# Reworking a nanobody against an Actinomycetota cyclase

Target cyclase (possibly a single domain): MSTLLAIRHNVADFSVWRVSYDRAATIRATHGCTADSVFRSAEYPNDVFVTHEFPSHAQASAFVADPQLHKLMEVAGVASAPRFEIFDRA

Starting nanobody: EVQLQASGGGLVQAGGSLRLSCAASGSSIRLYEMAWYRQSPGKERELVAKSWGRVTEYADSVKGRFTISNDAAKNTVDLQMNSLKPEDTAVYYCNAESLVYRDRYGPGDSVWGQGTQVTVSS

This is the structural model for those sequences.
């Protein structure tokens, strides 16, 4: 069974955030992330939508709960409380 | 689930200060947008301040006088209230809104603490 984590939030500066996002590949890999994608709102380019795939719901939940993730998001310039949604593959 | 315990209310003279504290248990405040609300008699509950990490938002009526702060290590969120006015008299409530949403189109799940009374005398 695989799981999709959807993440939505604003960023202060996309280029700065993207550098930090790319550096966070290690924390994603530690939790077993197998794929990720980054999208920008067409109308509001600093409103970003991110997807991560994990083998299981438990791994996605553990990633969301990781204190290091939240610290990295703050440093990256995430400018709103993130919205997380978890979907299991049908 | 997260459970919230608010404290620090009391009676204070106008111009004084109080510090409210909200202790969370059962879950980390990292998973929530934390907030303080207040409700005066005959009025609807209103947002006073909210925070996630370093991101904060304040009601216009309290900007410059109140400061919200969170401490993920202690699992607490505090509201420092300075330059208090009689119109700040209310029951203050701590709130946690889950960052993990179960309703795609709605707000996240909310948890409320017990209220703590703040009374500001003139």
């Amino acid at each position: 069974m695989s799981t999709l984590l959807a993440i939505r939030h604003n960023v202060a500066d996309f280029s700065v955030w993207r550098v930090s996002y790319d550096r966070a590949a290690t924390i994603r890999a530690t939790h077993g992330c197998t794929a990720d994608s980054v999208f920008r709102s067409a109308e509001y380019p600093n409103d970003v939508f991110v997807t991560h795939e994990f083998p299981s719901h438990a791994q996605a939940s553990a990633f969301v709960a990781d204190p290091q993730l939240h610290k990295l998001m703050e440093v990256a310039g995430v400018a709103s409380a993130p919205r997380f949604e978890i979907f299991d593959r049908a | 689930e997260v459970q919230l315990q608010a404290s620090g209310g009391g009676l204070v003279q106008a111009g004084g200060s109080l510090r409210l504290s909200c202790a969370a248990s059962g879950s980390s405040i990292r998973l929530y947008e934390m907030a303080w609300y207040r409700q005066s008699p005959g009025k609807e509950r209103e947002l006073v301040a909210k925070s996630w990490g370093r991101v904060t938002e304040y009601a216009d009526s309290v900007k410059g006088r109140f400061t919200i702060s969170n401490d993920a290590a202690k699992n607490t969120v505090d509201l420092q209230m300075n330059s208090l006015k009689p119109e700040d008299t209310a029951v203050y409530y701590c709130n946690a809104e889950s960052l993990v949403y179960r309703d795609r189109y709605g707000p996240g799940d909310s948890v409320w603490g017990q209220g703590t009374q703040v009374t500001v005398s003139s």

The site includes the target's helical residues V64, H70, M73 and E74, a loop from V78 to P82, and a strand beginning at R83. The binder's CDR1 and CDR2 loops meet the helices and loop, while CDR3 follows the strand. Numbering is sequential along each chain, with no antibody scheme.

Every structure and binding outcome here is a computational prediction, with no experiment behind it. Each round makes swaps in the best binder so far, called the reference.

## CDR1 and CDR3 contacts

If we swap in R30N, does the binder hold the target any differently?

Result: Not really, by prediction. In CDR1, arginine packs against target P67 and H70. Asparagine gives up P67 but keeps H70 and adds a backbone hydrogen bond to it, apparently an even trade.

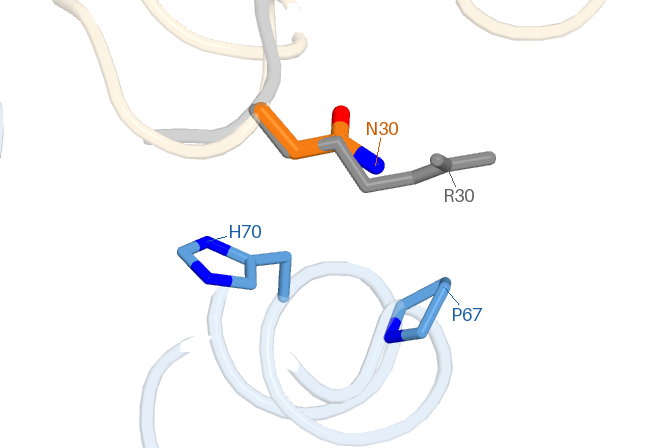
R30N near target P67 and H70, with the old side chain gray, the new one orange and target residues blue. Here and below, any dashes link polar atoms that lie close in one sampled model; the description keeps to bonds found in a majority of the models.

What does R104K do to target engagement?

Result: Probably nothing. This CDR3 arginine makes a backbone hydrogen bond to target R83. Lysine keeps the charge but finds no lasting contact, so that bond seems dispensable.

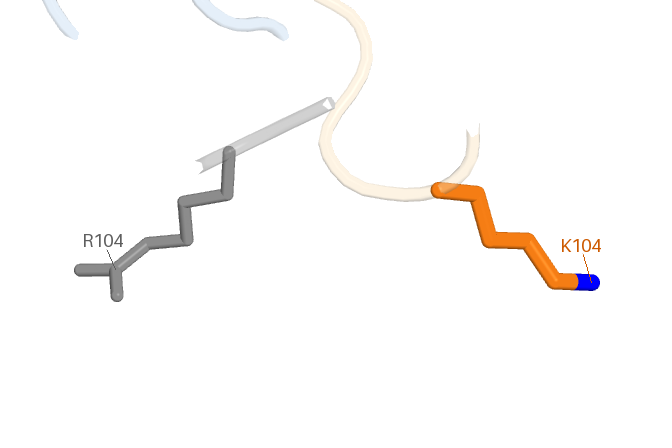
R104K, with the old binder overlaid on the new pose.

Is V100I a neutral change?

Result: Yes, it is predicted to be neutral. Valine rests on target F84, while the longer isoleucine rests on V64, exchanging one hydrophobic partner for another.

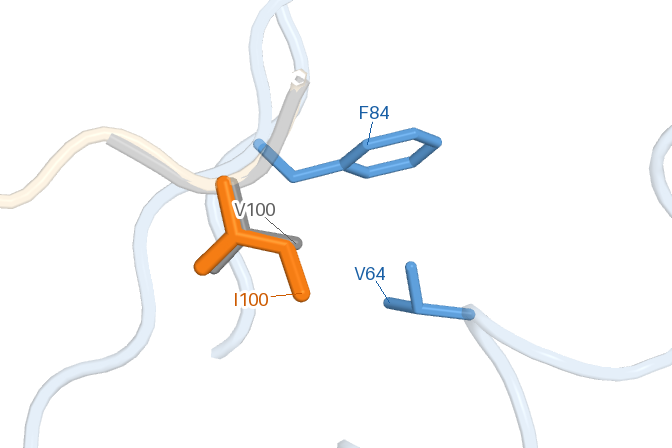
V100I beside target V64 and F84.

Does R104Y at least equal the reference?

Result: Yes, it matches in predicted binding. Tyrosine also loses the bond to target R83, while binder W52 and R54 add contacts with target E74. Position 104 seems not to need a charge here.

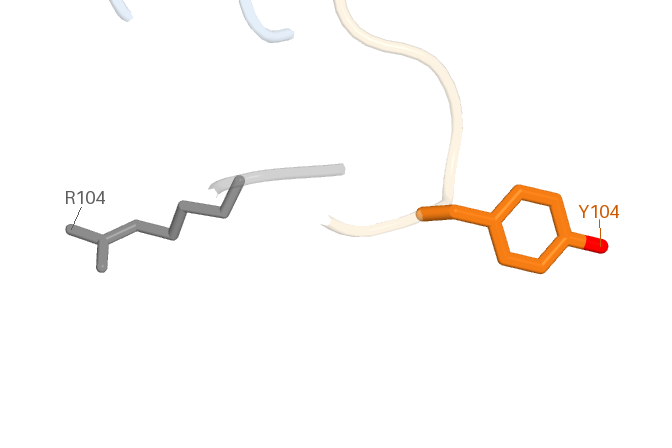
R104Y, with the old binder overlaid on the new pose.

## Around the target loop and strand

Does G53A+L99F+Y101S change the binder's hold?

Result: Yes, the predicted hold is far weaker. A53 packs against target E74, which glycine only grazes. F99 touches target H70 in place of leucine's A81, and S101 trades packing on target R83 for a hydrogen bond. Both keep their backbone bonds to F84, but binder R30 and L31 lose P67 and V64. Phenylalanine may be too bulky, though no swap is isolated.

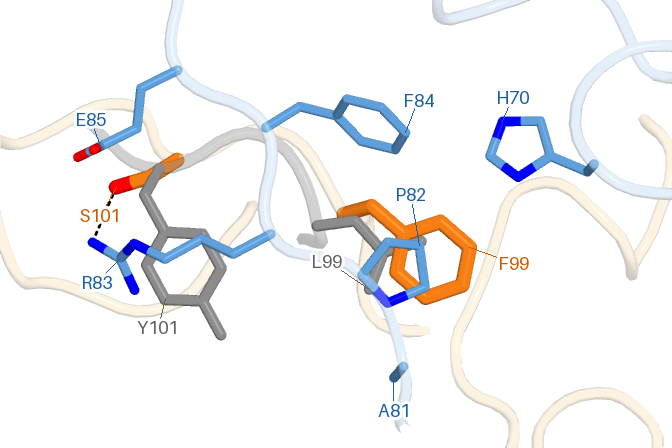
L99F+Y101S with target H70 and A81 through E85.

What should we expect from W52V+V55D?

Result: Probably much weaker engagement, with no reliable bound structure. In the reference, CDR2's W52 covers target M73, V78, S80, A81 and P82, and V55 touches A79. Shrinking one side chain and charging the other plausibly both suit this largely nonpolar patch poorly.

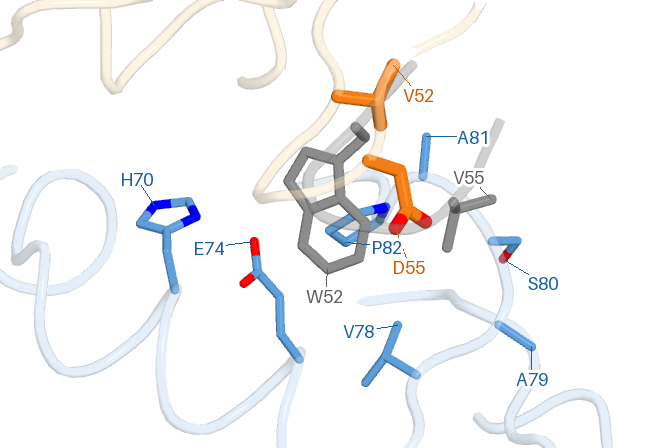
W52V+V55D with target H70, E74 and V78 through P82.

Is D103Y neutral for binding?

Result: Yes, as modelled. This CDR3 aspartate has no stable target contact, and tyrosine only brushes R83 and E85, probably too lightly to matter.

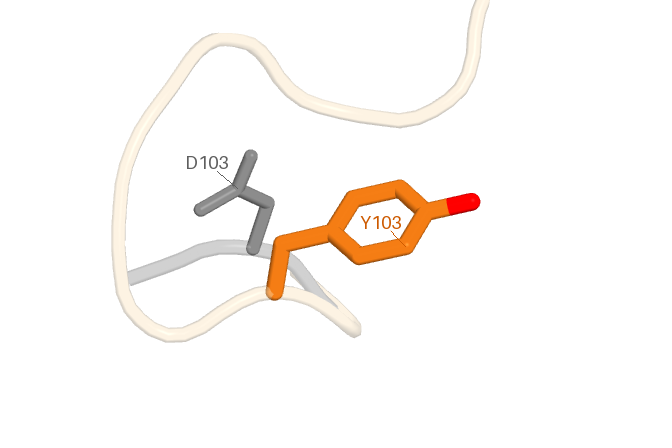
A close view of D103Y.

Does R30K+L99Y+R104K keep up with the reference?

Result: No, its predicted binding falls far short, and its placement is too uncertain to read contacts. R104K is harmless alone and position 30 tolerates asparagine, so suspicion falls on L99Y. A large, polar-tipped ring may not fit where leucine meets target A81, P82 and F84.

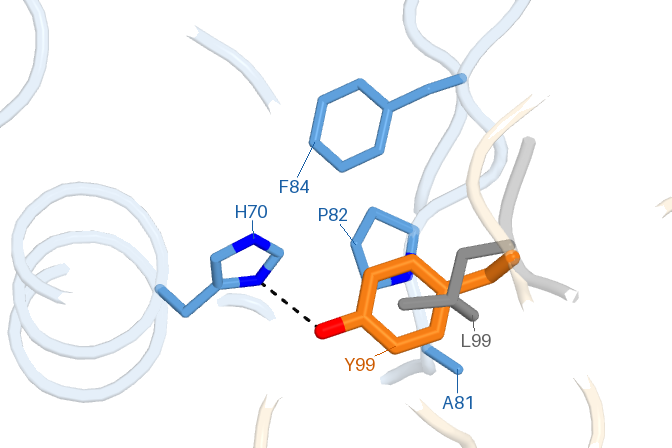
L99Y with target H70, A81, P82 and F84.

With R30A+R54Y, does the binder hold on any differently?

Result: Not really, in the model. A30 replaces packing on target P67 and H70 with a backbone hydrogen bond to H70. In CDR2, Y54 packs against target E74 where arginine forms a salt bridge. Neither arginine looks essential.

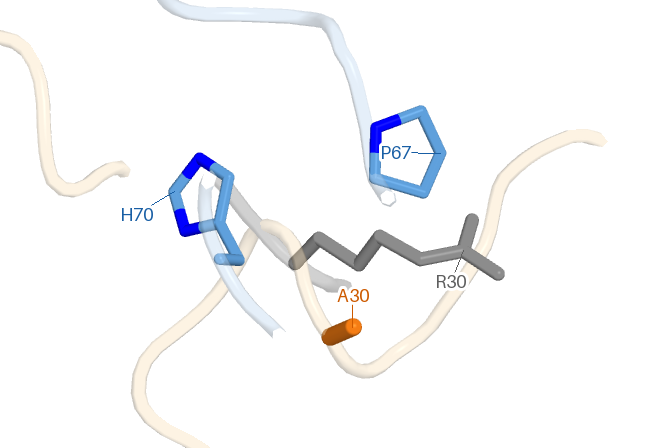
R30A near target P67 and H70.

How does W52V alone affect engagement?

Result: Probably weaker engagement. Of tryptophan's broad footprint, valine keeps only target A81, and binder E33 and L99 lose their own contact with that residue. The large ring appears to fill this surface and help seat its neighbors.

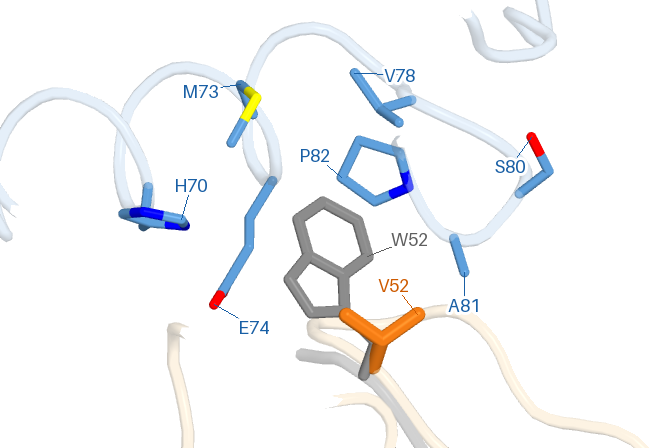
W52V with target H70, M73, E74, V78 and S80 through P82.

Is L99I+V100Y+R104E a neutral change?

Result: No, it is predicted to be strongly detrimental. I99 loses target A81, Y100 moves from F84 to V64 and I86, and E104 drops the bond to R83. Binder Y101 gains E85, but L31 loses V64. Altered branching at 99 or crowding at 100 could be responsible, and the round cannot separate the swaps.

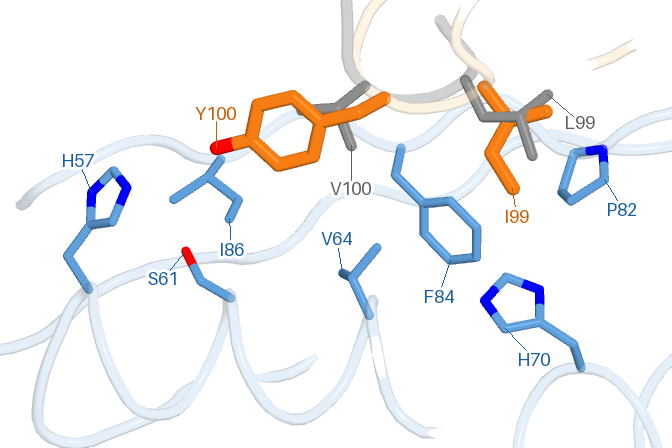
L99I+V100Y with target H57, S61, V64, H70, P82, F84 and I86.

## Along CDR3 and the target helices

Is Y101R at least as good as the reference?

Result: Yes, it surpasses it in predicted binding and becomes the reference. Like tyrosine, arginine packs against target R83 and pairs its backbone with F84, and binder W52 gains a contact with E74. The swap also puts two positive charges close together, so the contacts do not readily explain the gain.

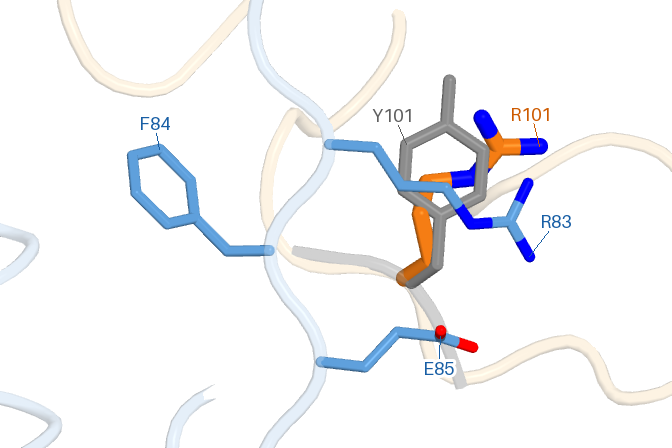
Y101R beside target R83, F84 and E85.

Does R30N+R102D+P107E alter the hold?

Result: Not really, as computed, so the reference stays. N30 trades target P67 for H70. D102 packs against and hydrogen-bonds to target H57, where arginine has no lasting partner, while position 107 remains unengaged. Binder R101 adds backbone pairing with target I86, and R104 reaches H57 and D88. More contacts do not guarantee a better prediction.

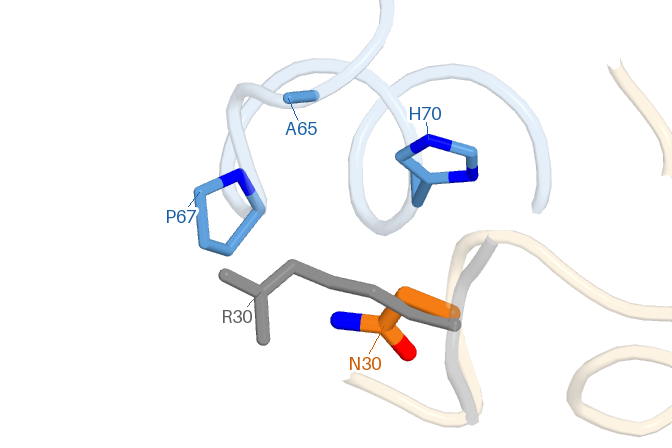
R30N with target A65, P67 and H70.

What is the consequence of S98P?

Result: Probably no change in engagement. Neither serine nor proline holds a target contact at this CDR3 position. Next door, L99 loses target A81 at no apparent cost.

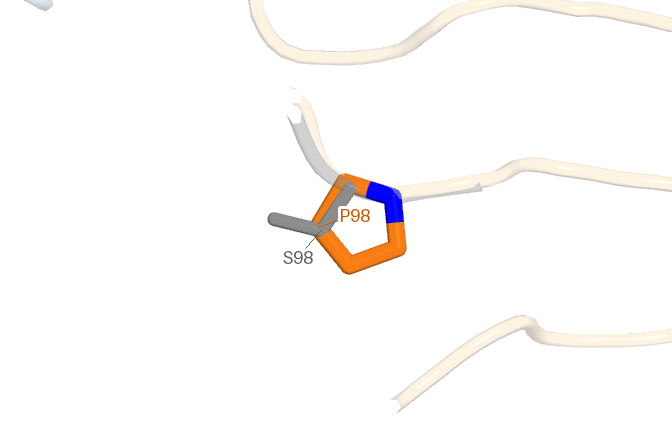
A close view of S98P.

Is R30N+G53L+R102D neutral?

Result: No, it is predicted to be beneficial and becomes the reference. N30 hydrogen-bonds to target H70, D102 again engages H57, and binder R101 pairs with I86. Where glycine only grazes target E74, L53 packs against both H70 and E74. Since R30N and R102D bring no gain alongside P107E, leucine filling space by the helix is the likeliest cause, although it is never tested alone.

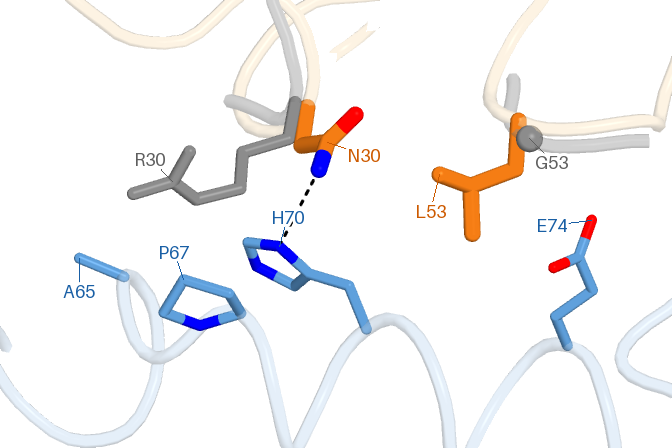
R30N+G53L with target A65, P67, H70 and E74.

Does R101Y+P107E meet the standard of the reference?

Result: Yes, its predicted binding is better, and both swaps carry forward. Y101 keeps the backbone bonds to target F84 and I86 and the packing on E85, adds F87, and removes a positive charge near R83. E107 forms a salt bridge to R83, which proline cannot make.

Earlier, arginine beats tyrosine at 101, and E107 finds no partner while R101 is present. The two swaps may therefore depend on each other or on the changes around them.

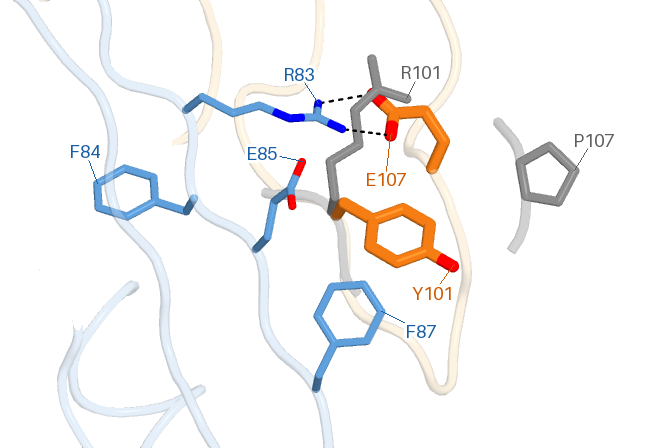
R101Y+P107E beside target R83, F84, E85 and F87.

If we swap in L53F+S98P, does the hold change?

Result: Yes, it is predicted to weaken, so the reference stays. F53 keeps target H70 and E74 and adds K71, while P98 loses serine's faint touch on R83. Despite some new packing elsewhere, binder N30 loses H70 and L31 loses V64. S98P is neutral in an earlier reference, which suggests that the larger ring displaces CDR1.

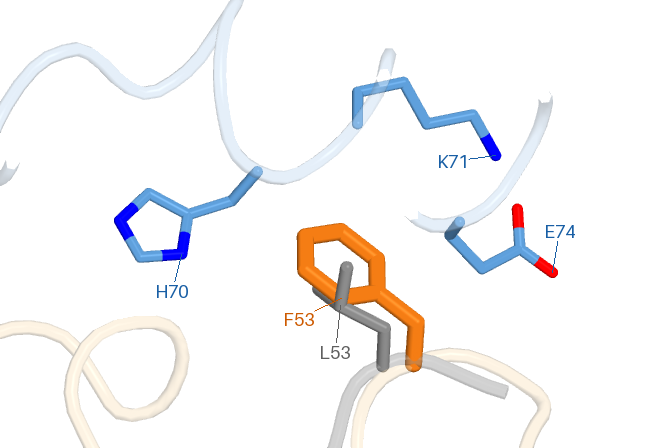
L53F beside target H70, K71 and E74.

## The assembled interface

The best design overall comes from the R101Y+P107E round: EVQLQASGGGLVQAGGSLRLSCAASGSSINLYEMAWYRQSPGKERELVAKSWLRVTEYADSVKGRFTISNDAAKNTVDLQMNSLKPEDTAVYYCNAESLVYDDRYGEGDSVWGQGTQVTVSS

It differs from the start by R30N+G53L+R102D+P107E, with position 101 back at tyrosine. Its predicted binding is far better, and its interface is modelled with confidence.

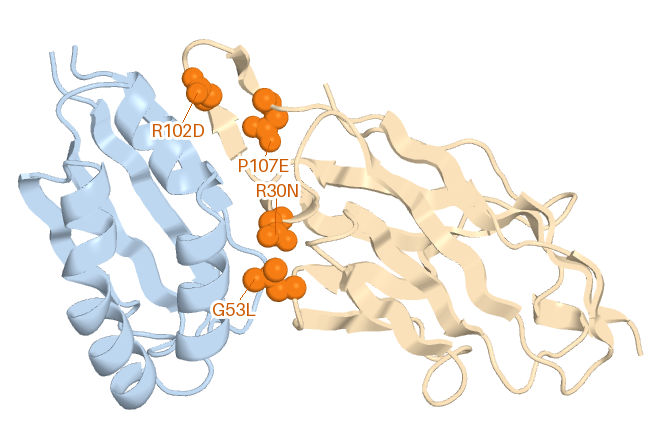
The final complex, with the target pale blue, the binder pale orange and side chains that differ from the start as orange spheres.

## What this target wants

The predictions favor a broad aromatic side chain at binder position 52, where tryptophan covers target M73, V78, A81 and P82, with nonpolar V55 alongside. Leucine appears to suit position 53, against target H70 and E74. Positions 30 and 54 are more forgiving, while L31's contact with target V64 is lost in several weaker designs.

Along the target strand, they favor CDR3 backbone pairing, from binder L99, Y101 and D103 to target F84 and I86, with valine or isoleucine at 100. Complementary polar groups complete the best model: binder D102 meets target H57, E107 pairs with R83, and R104, replaceable early on, pairs with D88. The side chain at 101 is best judged together with that at 107.

The predictions argue against shrinking W52. They also counsel caution with replacing L99, putting an aromatic ring at 53 or 100, or charging 55, although each of these is seen only in combination with other swaps.